Our target is a flavodoxin-like domain-containing protein from Bellilinea. The site we are looking at spans helices, strands and loops, with hydrophobic side chains and exposed backbone bordered by charged residues.

Here is the target: MVETSNWIPKDAILVTYATRSGSTAEVAEVIAYEIGQFCGRVDVAPVQRVRDLRPYWAVVLGSPVRHARWLPEAIAFLSAQRATLRLRLMGVFQLCGSLCQDTPQNREAARQAYEEIRRTFPEFRPLEVGMFAGRVSEEMLQHAVHGGQTALKPGDWRDWEAIREWGQKMGKILFGMCQPSLPVRLPPEKL

We start from a 65-residue minibinder, an N-terminal loop followed by two helices: MPKPIRYSDMTPEQQREFDSMYLRVLALAGQKGDAEDAGDKAEAQRVQDRIDALNAEVQEWYRRQ

Modelled complex:
């Protein structure tokens, strides 16, 4: 069945997130800044404050990974906005504390968290998926002590260069589908 | 570079043209995801090349408005 296209893209991009310690929110702010260098208006809000997606023609969603899963409020957001999001250009990113050690095993574990989202919401096809190390707190370690799991080390393992580069990549892709309202980056020879 | 026109300032014909390109990108995002799920790296790259080409088409379309 073909739906009519009276559904019209709007003026803004939304970067939204779930977070516990604030580390994902900080990443979302940086990603939004980088997208904004190409695409004009970018709003940033936690998923709990987003009621209406009609203003947004593209949505970037971020969540930390806890116990191999995205946070429940990120899942709830996808479920509640399912009908609208299938008609939006999307990017997603996740922060996974286990990527503080960049091993094939830890990369696969991080990928499996996203694969669960893919299984649950097969209709969502993000233009890009970002997978980054996160910030590891002492509180997170308390829950790992009895499990005998891979040793996590407290610290801020976020790779800000990779995060900024991913935000720039998203901005360039979204600029091509364009919601223009600000000057684009000049060609390198004019800088 | 000239600033592109805002969607709300477009004529109905311009909006229809933009919407057509937007829906094509959305469909290509789905095809890329399908190729990635199948482990078909060559197809995923081919679809990415089509996305890049369509992005360039959108940019050129803006210049002509």
């Amino acid at each position: 069945m073909v739906e009519t296209s009276n559904w019209i893209p709007k003026d803004a991009i939304l970067v939204t997130y779930a977070t516990r310690s604030g580390s994902t929110a900080e990443v979302a702010e940086v990603i939004a800044y980088e997208i904004g260098q190409f695409c004009g208006r970018v709003d940033v809000a936690p998923v709990q404050r987003v009621r209406d997606l009609r203003p947004y023609w593209a949505v970037v969603l971020g969540s930390p990974v806890r116990h191999a899963r995205w946070l429940p409020e990120a899942i709830a957001f996808l479920s509640a906005q399912r009908a609208t999001l299938r008609l939006r250009l999307m990017g997603v990113f996740q922060l996974c504390g286990s990527l503080c050690q960049d091993t094939p095993q830890n990369r696969e574990a991080a990928r499996q968290a996203y694969e669960e989202i893919r299984r649950t919401f097969p209709e969502f096809r993000p233009l890009e998926v970002g997978m980054f190390a996160g910030r590891v707190s002492e509180e997170m370690l308390q829950h790992a002590v009895h499990g005998g799991q891979t040793a996590l080390k407290p610290g801020d393992w976020r790779d800000w260069e990779a995060i900024r580069e991913w935000g720039q990549k998203m901005g360039k892709i979204l600029f091509g589908m364009c919601q223009p309202s600000l000057p684009v980056r000049l060609p390198p020879e004019k800088l | 570079m000239p600033k592109p026109i805002r969607y709300s300032d477009m004529t109905p014909e311009q909006q229809r043209e933009f919407d057509s390109m937007y829906l094509r990108v959305l469909a290509l995002a789905g095809q890329k995801g399908d190729a990635e799920d199948a482990g078909d790296k060559a197809e995923a790259q081919r679809v990415q090349d089509r996305i890049d080409a369509l992005n360039a088409e959108v940019q050129e379309w803006y210049r002509r408005q």

Every structure here is computed, and every verdict on binding comes from a prediction about the interface, not from a measurement. Each candidate is made from the baseline, the best design so far, and compared with it.

## Candidate 1: M21F/V25L

We begin in the binder's first helix, where Met21 makes no consistent contact and Val25 rests against the target's Leu89. Should M21F/V25L be adopted, the target is predicted to be held more tightly. Phe21 now reaches the target's Met177, and Leu25 touches both its Leu89 and Leu127. The bulkier side chains probably cover this hydrophobic surface better, though we cannot divide the credit. Both mutations enter the baseline.

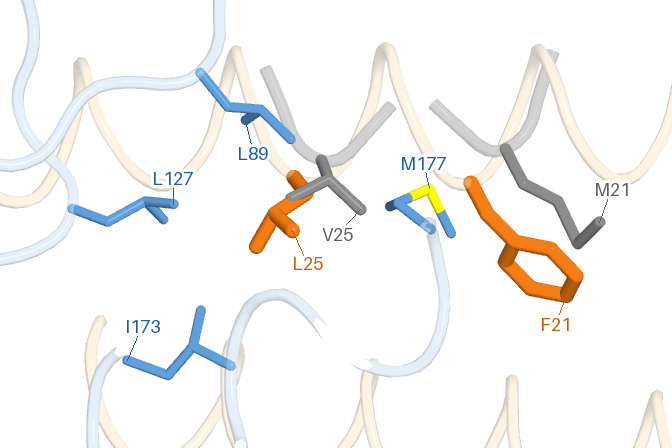
M21F and V25L beside the target's Leu89, Leu127 and Met177, with old side chains gray, new ones orange and target residues blue. In every panel, a dashed line is a polar contact in that particular model; the text follows the consensus of the predictions, so the two can differ.

## Candidate 2: Y22G/G30D

The binder's Tyr22 lies against the target's Ile8, Trp57, Leu89 and Met177, and hydrogen-bonds to the backbone of Trp57 and Leu89. The binder's Gly30 only grazes the target's Arg125. Probably, Y22G/G30D leaves the binder binding far less tightly. Asp30 forms a salt bridge with that arginine, but Gly22 keeps just a faint contact with Met177. Losing the tyrosine is the likelier cause, although the pair does not isolate it.

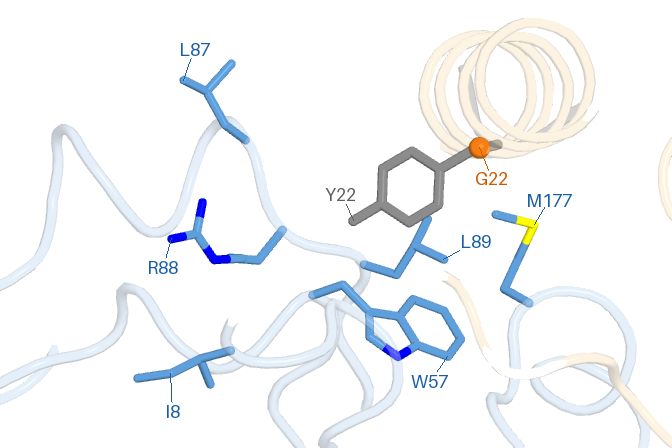
Y22G with the target's Ile8, Trp57, Leu89 and Met177.

## Candidate 3: V58N

Over in the binder's second helix, Val58 sits against the target's Gly176 and Met177. In this binder, V58N is predicted to reduce binding. Asn58 still meets the glycine but loses the methionine, and a polar amide is presumably a poorer partner for that greasy side chain than valine is.

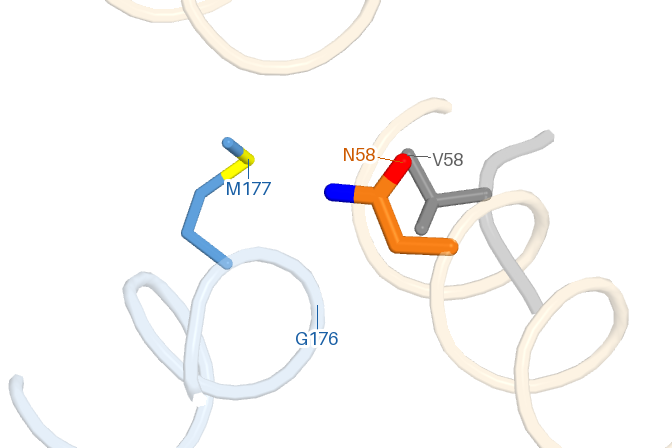
V58N next to the target's Gly176 and Met177.

## Candidate 4: Y22I/N55E

Here we change the binder's Tyr22, with its hydrophobic contacts and backbone hydrogen bonds, along with its Asn55, which just brushes the target's Lys172 and Ile173. From what the model says, Y22I/N55E likely diminishes binding a great deal. Ile22 still touches the target's Leu89 and Met177 but makes no hydrogen bonds, Glu55 meets the target's Gly176, and the whole binder shifts. Hydrophobicity alone may be too little at position 22, but the glutamate could share the blame.

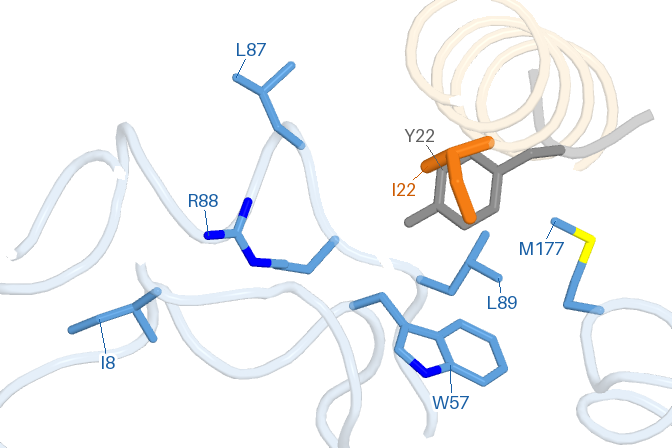
Y22I among the target's Ile8, Trp57, Leu89 and Met177.

## Candidate 5: L26V

One helical turn from that tyrosine, the binder's Leu26 contacts the target's Leu87 and Leu89. Should L26V be adopted, we expect the target to be held more weakly. Val26 reaches only Leu89, and the binder's Tyr22 loses touch with the target's Ile8. Valine is still hydrophobic, but it seems too short to span both leucines.

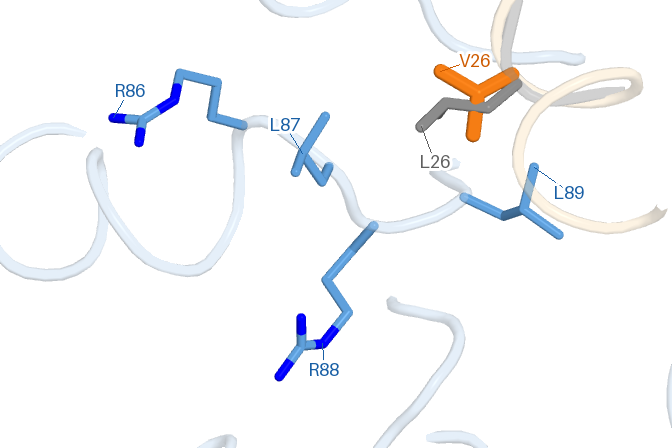
L26V facing the target's Leu87, Arg88 and Leu89.

## Candidate 6: I5L/N55D

Both of these binder residues make only glancing contacts: Ile5, in the loop, with the target's Gln179 and Pro180, and Asn55 with the target's Lys172 and Ile173. The prediction is that I5L/N55D leaves the binder binding less tightly. Leu5 gains a backbone hydrogen bond to Gln179, Asp55 stays loosely engaged, and the binder's Tyr22 slips off the target's Ile8. These small changes neither explain the result clearly nor tell us which mutation matters.

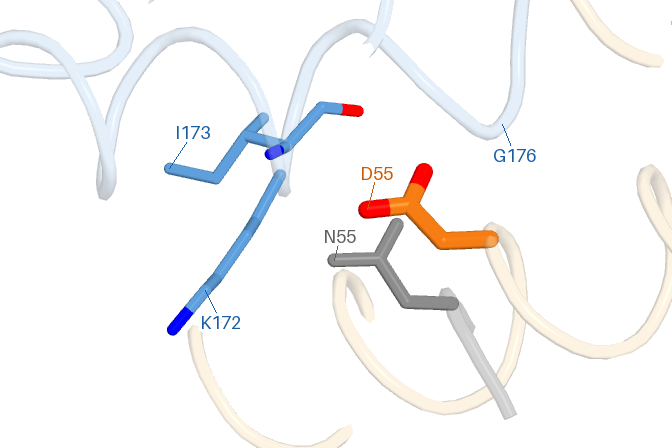
N55D near the target's Lys172, Ile173 and Gly176.

## Candidate 7: N55R

Now the binder's Asn55, at the edge of the target's Lys172 and Ile173, changes on its own. In this binder, N55R sharply reduces predicted binding. Yet Arg55 hydrogen-bonds to the backbone of the target's Lys172 and lies against its Gly176, so the new contacts do not account for the drop. Perhaps a long, positive side chain is awkward so close to a lysine.

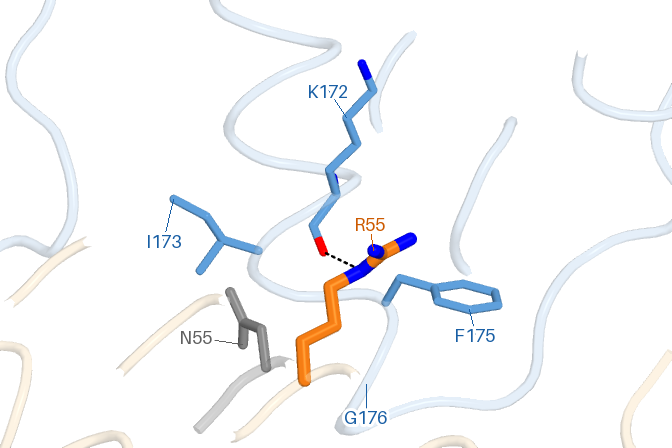
N55R alongside the target's Lys172, Ile173, Phe175 and Gly176.

## Candidate 8: Y22W

What about a different aromatic ring in place of the binder's Tyr22, which nestles among the target's Ile8, Trp57, Leu89 and Met177? From what the model says, Y22W likely diminishes binding. Trp22 keeps Trp57 and Leu89 and adds the target's Leu87, but gives up Ile8, Met177 and the backbone hydrogen bonds. The larger ring appears to preserve some packing without replacing the tyrosine's hydroxyl.

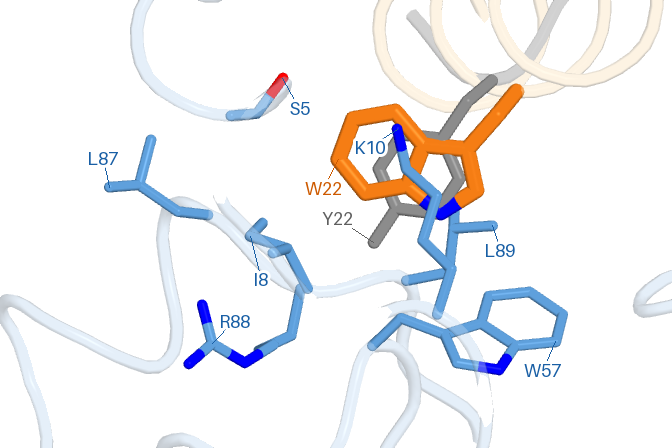
Y22W with the target's Ile8, Trp57, Leu87 and Leu89.

## Candidate 9: K32M

Further along the first helix, the binder's Lys32 forms a salt bridge with the target's Glu128 and a hydrogen bond to the backbone of its Leu127. Should K32M be adopted, the target is expected to be held about as tightly. Met32 loses both interactions and merely skims Leu127, while the binder's Asn55 gains a hydrogen bond to the backbone of the target's Gly176. The lysine's bonds may be worth little in competition with water, or their loss may be offset. The baseline keeps Lys32.

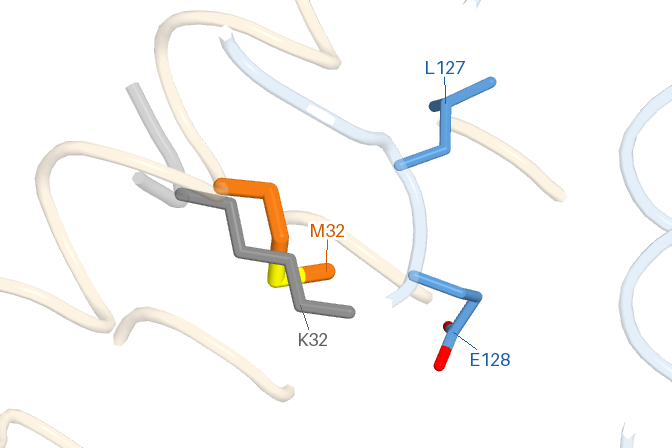
K32M beside the target's Leu127 and Glu128.

## Candidate 10: G30S

In the same helix, the binder's Gly30 scarcely meets the target's Arg125. Probably, G30S leaves the modelled binder binding about as tightly as before. Ser30 makes the same faint contact, which suggests there is room for a small side chain but little for it to do. We stay with glycine.

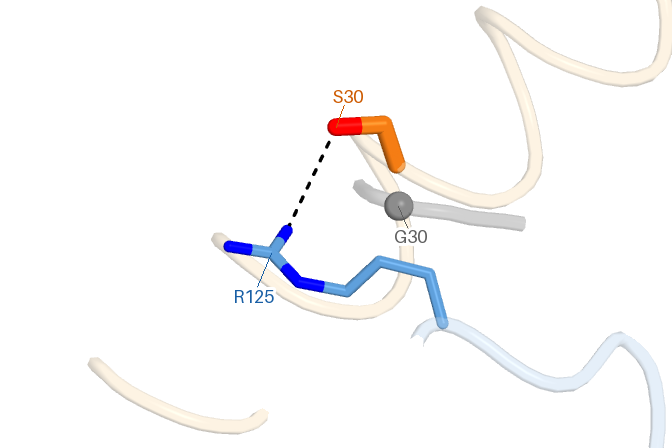
G30S near the target's Arg125.

## Candidate 11: G30Y

Next, a much larger residue replaces the binder's Gly30, on the fringe of the target's Arg125. In this binder, G30Y is computed to reduce binding. Tyr30 leans on that arginine and hydrogen-bonds to the backbone of the target's Arg86 and Glu123, while the binder's Val58 loses the target's Met177. Accommodating the ring may disturb packing elsewhere by more than the new bonds repay.

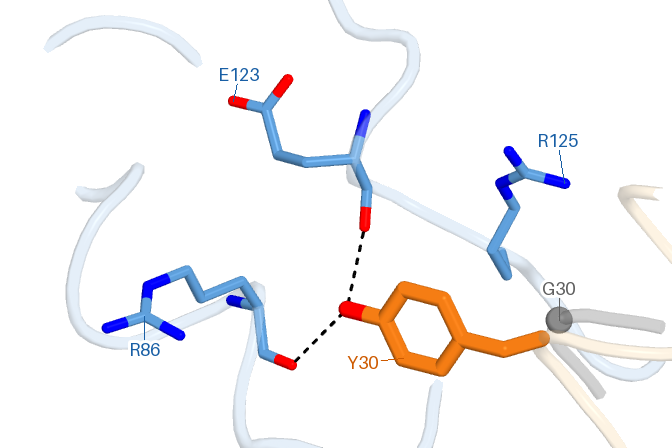
G30Y with the target's Arg86, Glu123 and Arg125.

## Candidate 12: Y22A

We return to the binder's Tyr22, which both touches and hydrogen-bonds to the target's Trp57 and Leu89. From what the model says, Y22A likely diminishes binding severely. Ala22 hardly reaches the target's Leu89 and Met177, and new polar contacts elsewhere do not compensate. With no second mutation involved, this is good evidence that the tyrosine serves as an anchor.

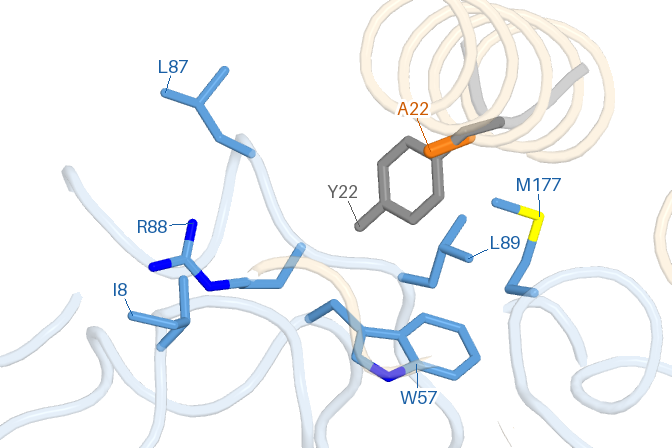
Y22A among the target's Ile8, Trp57, Leu89 and Met177.

## Candidate 13: P4R

In the binder's N-terminal loop, Pro4 rests on the target's Phe175 and Pro180. Should P4R be adopted, the prediction has the target held more tightly. Arg4 stays against Phe175 and hydrogen-bonds to the target's backbone at Phe175 and Cys178, while the binder's Met1 settles onto the target's Cys178, Gln179 and Pro180. A target helix ends here, and arginine can plausibly satisfy its free carbonyls, which proline cannot do. P4R joins the baseline.

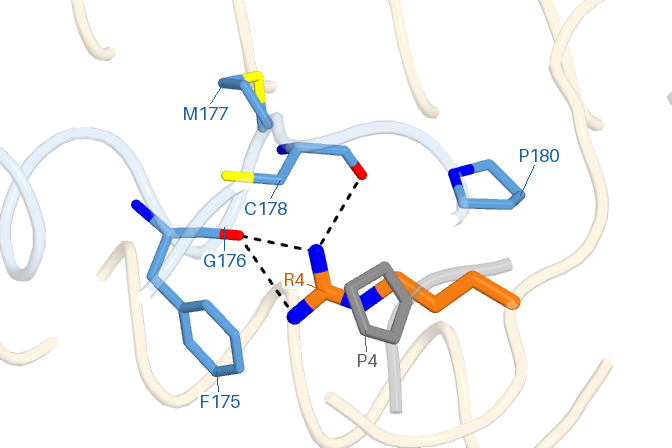
P4R beside the target's Phe175, Cys178 and Pro180.

## Candidate 14: Y7N

In our new baseline, the binder's loop residue Tyr7 touches the target's Lys10 and makes a backbone hydrogen bond to its Gln179. Probably, Y7N leaves the binder with a far weaker predicted grip. The backbone of Asn7 bonds to the target's Asp11 instead, and the binder's Met1 loses its recently gained contacts. Other hydrogen bonds appear, but the tyrosine may be what holds this loop in a useful arrangement.

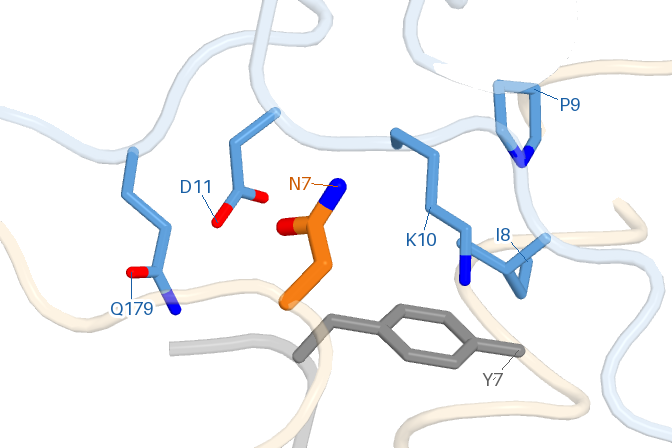
Y7N with the target's Lys10, Asp11 and Gln179.

## Candidate 15: L25D

Back in the first helix, the binder's Leu25 lies against the target's Leu89. In this binder, L25D is predicted to reduce binding drastically. The variant cannot be placed reliably on the target, so we have no new contacts to read. A reasonable guess is that burying a negative charge against hydrophobic side chains costs too much.

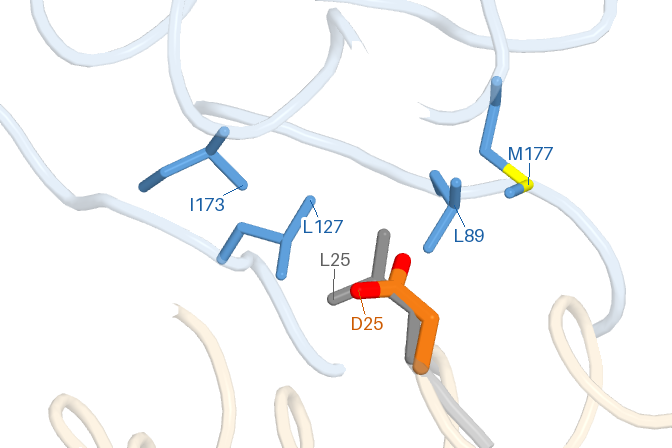
L25D, laid onto the earlier design's pose, with the target's Leu89, Leu127, Ile173 and Met177.

## Candidate 16: G33Y

Toward the far end of that helix, the binder's Gly33 has no lasting contact with the target. From what the model says, G33Y likely enhances binding. Tyr33 hydrogen-bonds to the target's Tyr114 and fits against that residue and the target's Arg118, Arg125, Pro126 and Val129. The binder's Asp37 also comes to rest on Arg118. The ring seems to fill a vacant hollow, with a partner waiting for its hydroxyl. We carry G33Y forward.

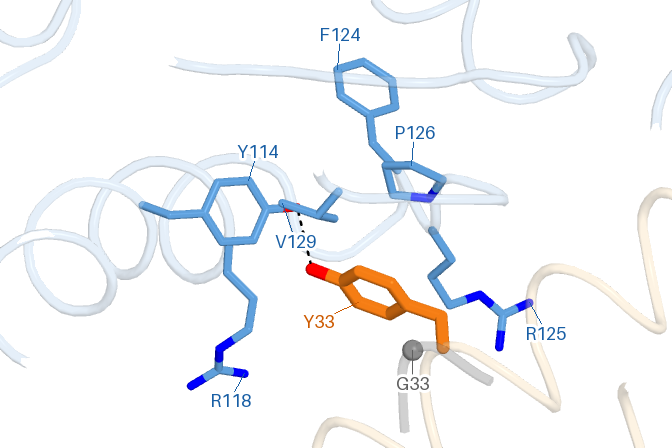
G33Y among the target's Tyr114, Arg118, Arg125, Pro126 and Val129.

## Candidate 17: R4N

The binder's Arg4 now touches the target's Phe175 and Pro180 and hydrogen-bonds to the backbone of its Phe175 and Cys178. Should R4N be adopted, we expect the target to be held much more weakly. Asn4 only brushes the target's Gln179, and the binder's Arg6 and Tyr7 lose contacts with that same stretch. Asparagine can donate hydrogen bonds too, but apparently lacks the reach. Arg4 stays.

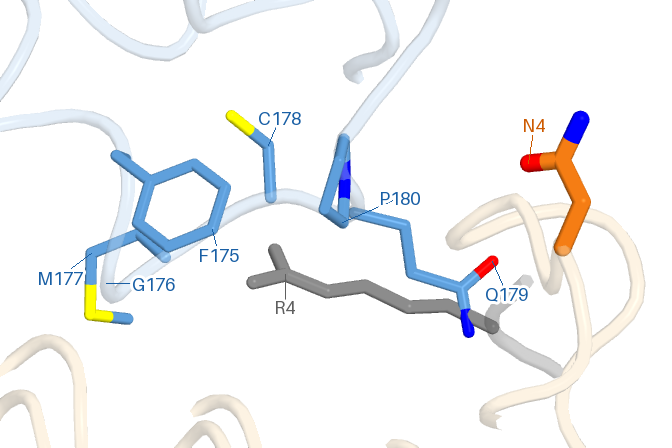
R4N near the target's Phe175, Cys178, Gln179 and Pro180.

## What this target wants

The best design overall is candidate 16, carrying P4R/M21F/V25L/G33Y. It is predicted to bind far better than the starting design, and its interface is modelled with confidence.

Here is its sequence: MPKRIRYSDMTPEQQREFDSFYLRLLALAGQKYDAEDAGDKAEAQRVQDRIDALNAEVQEWYRRQ

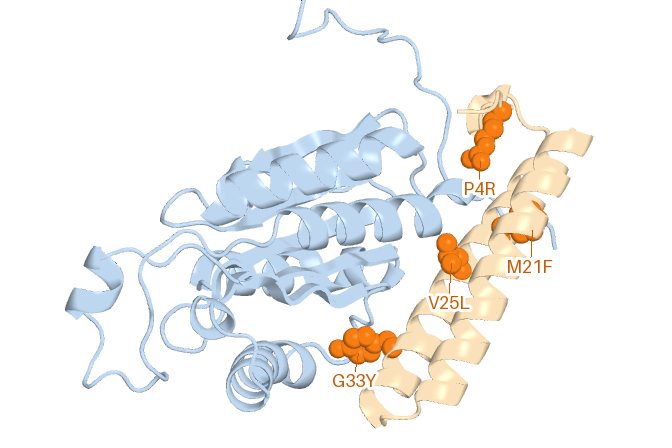
The whole final complex, with the target pale blue, the binder pale orange and the P4R/M21F/V25L/G33Y side chains as orange spheres.

At the center, the predictions favor a tyrosine at binder position 22, combining hydrophobic packing with hydrogen bonds to the target's backbone. Even tryptophan falls short there. Around it they favor hydrophobic side chains large enough to cover the target's Leu87, Leu89 and Met177, supplied here by the binder's Phe21, Leu25, Leu26 and Val58.

On one flank, they favor a tyrosine at binder position 33, reaching the target's Tyr114. On the other, they favor a long hydrogen-bond donor, arginine, at binder position 4, with Tyr7 retained in the same loop. Binder position 32 tolerates methionine, and position 30 tolerates serine.

In the binder, the predictions warn against a negative charge at 25, a shorter side chain at 26, a bulky ring at 30, arginine at 55 and a polar amide at 58. Extra polar contacts alone are no guarantee, since several candidates gain them and still fare worse. The favored binder keeps the hydrophobic center covered and adds side chains that fit at its edges.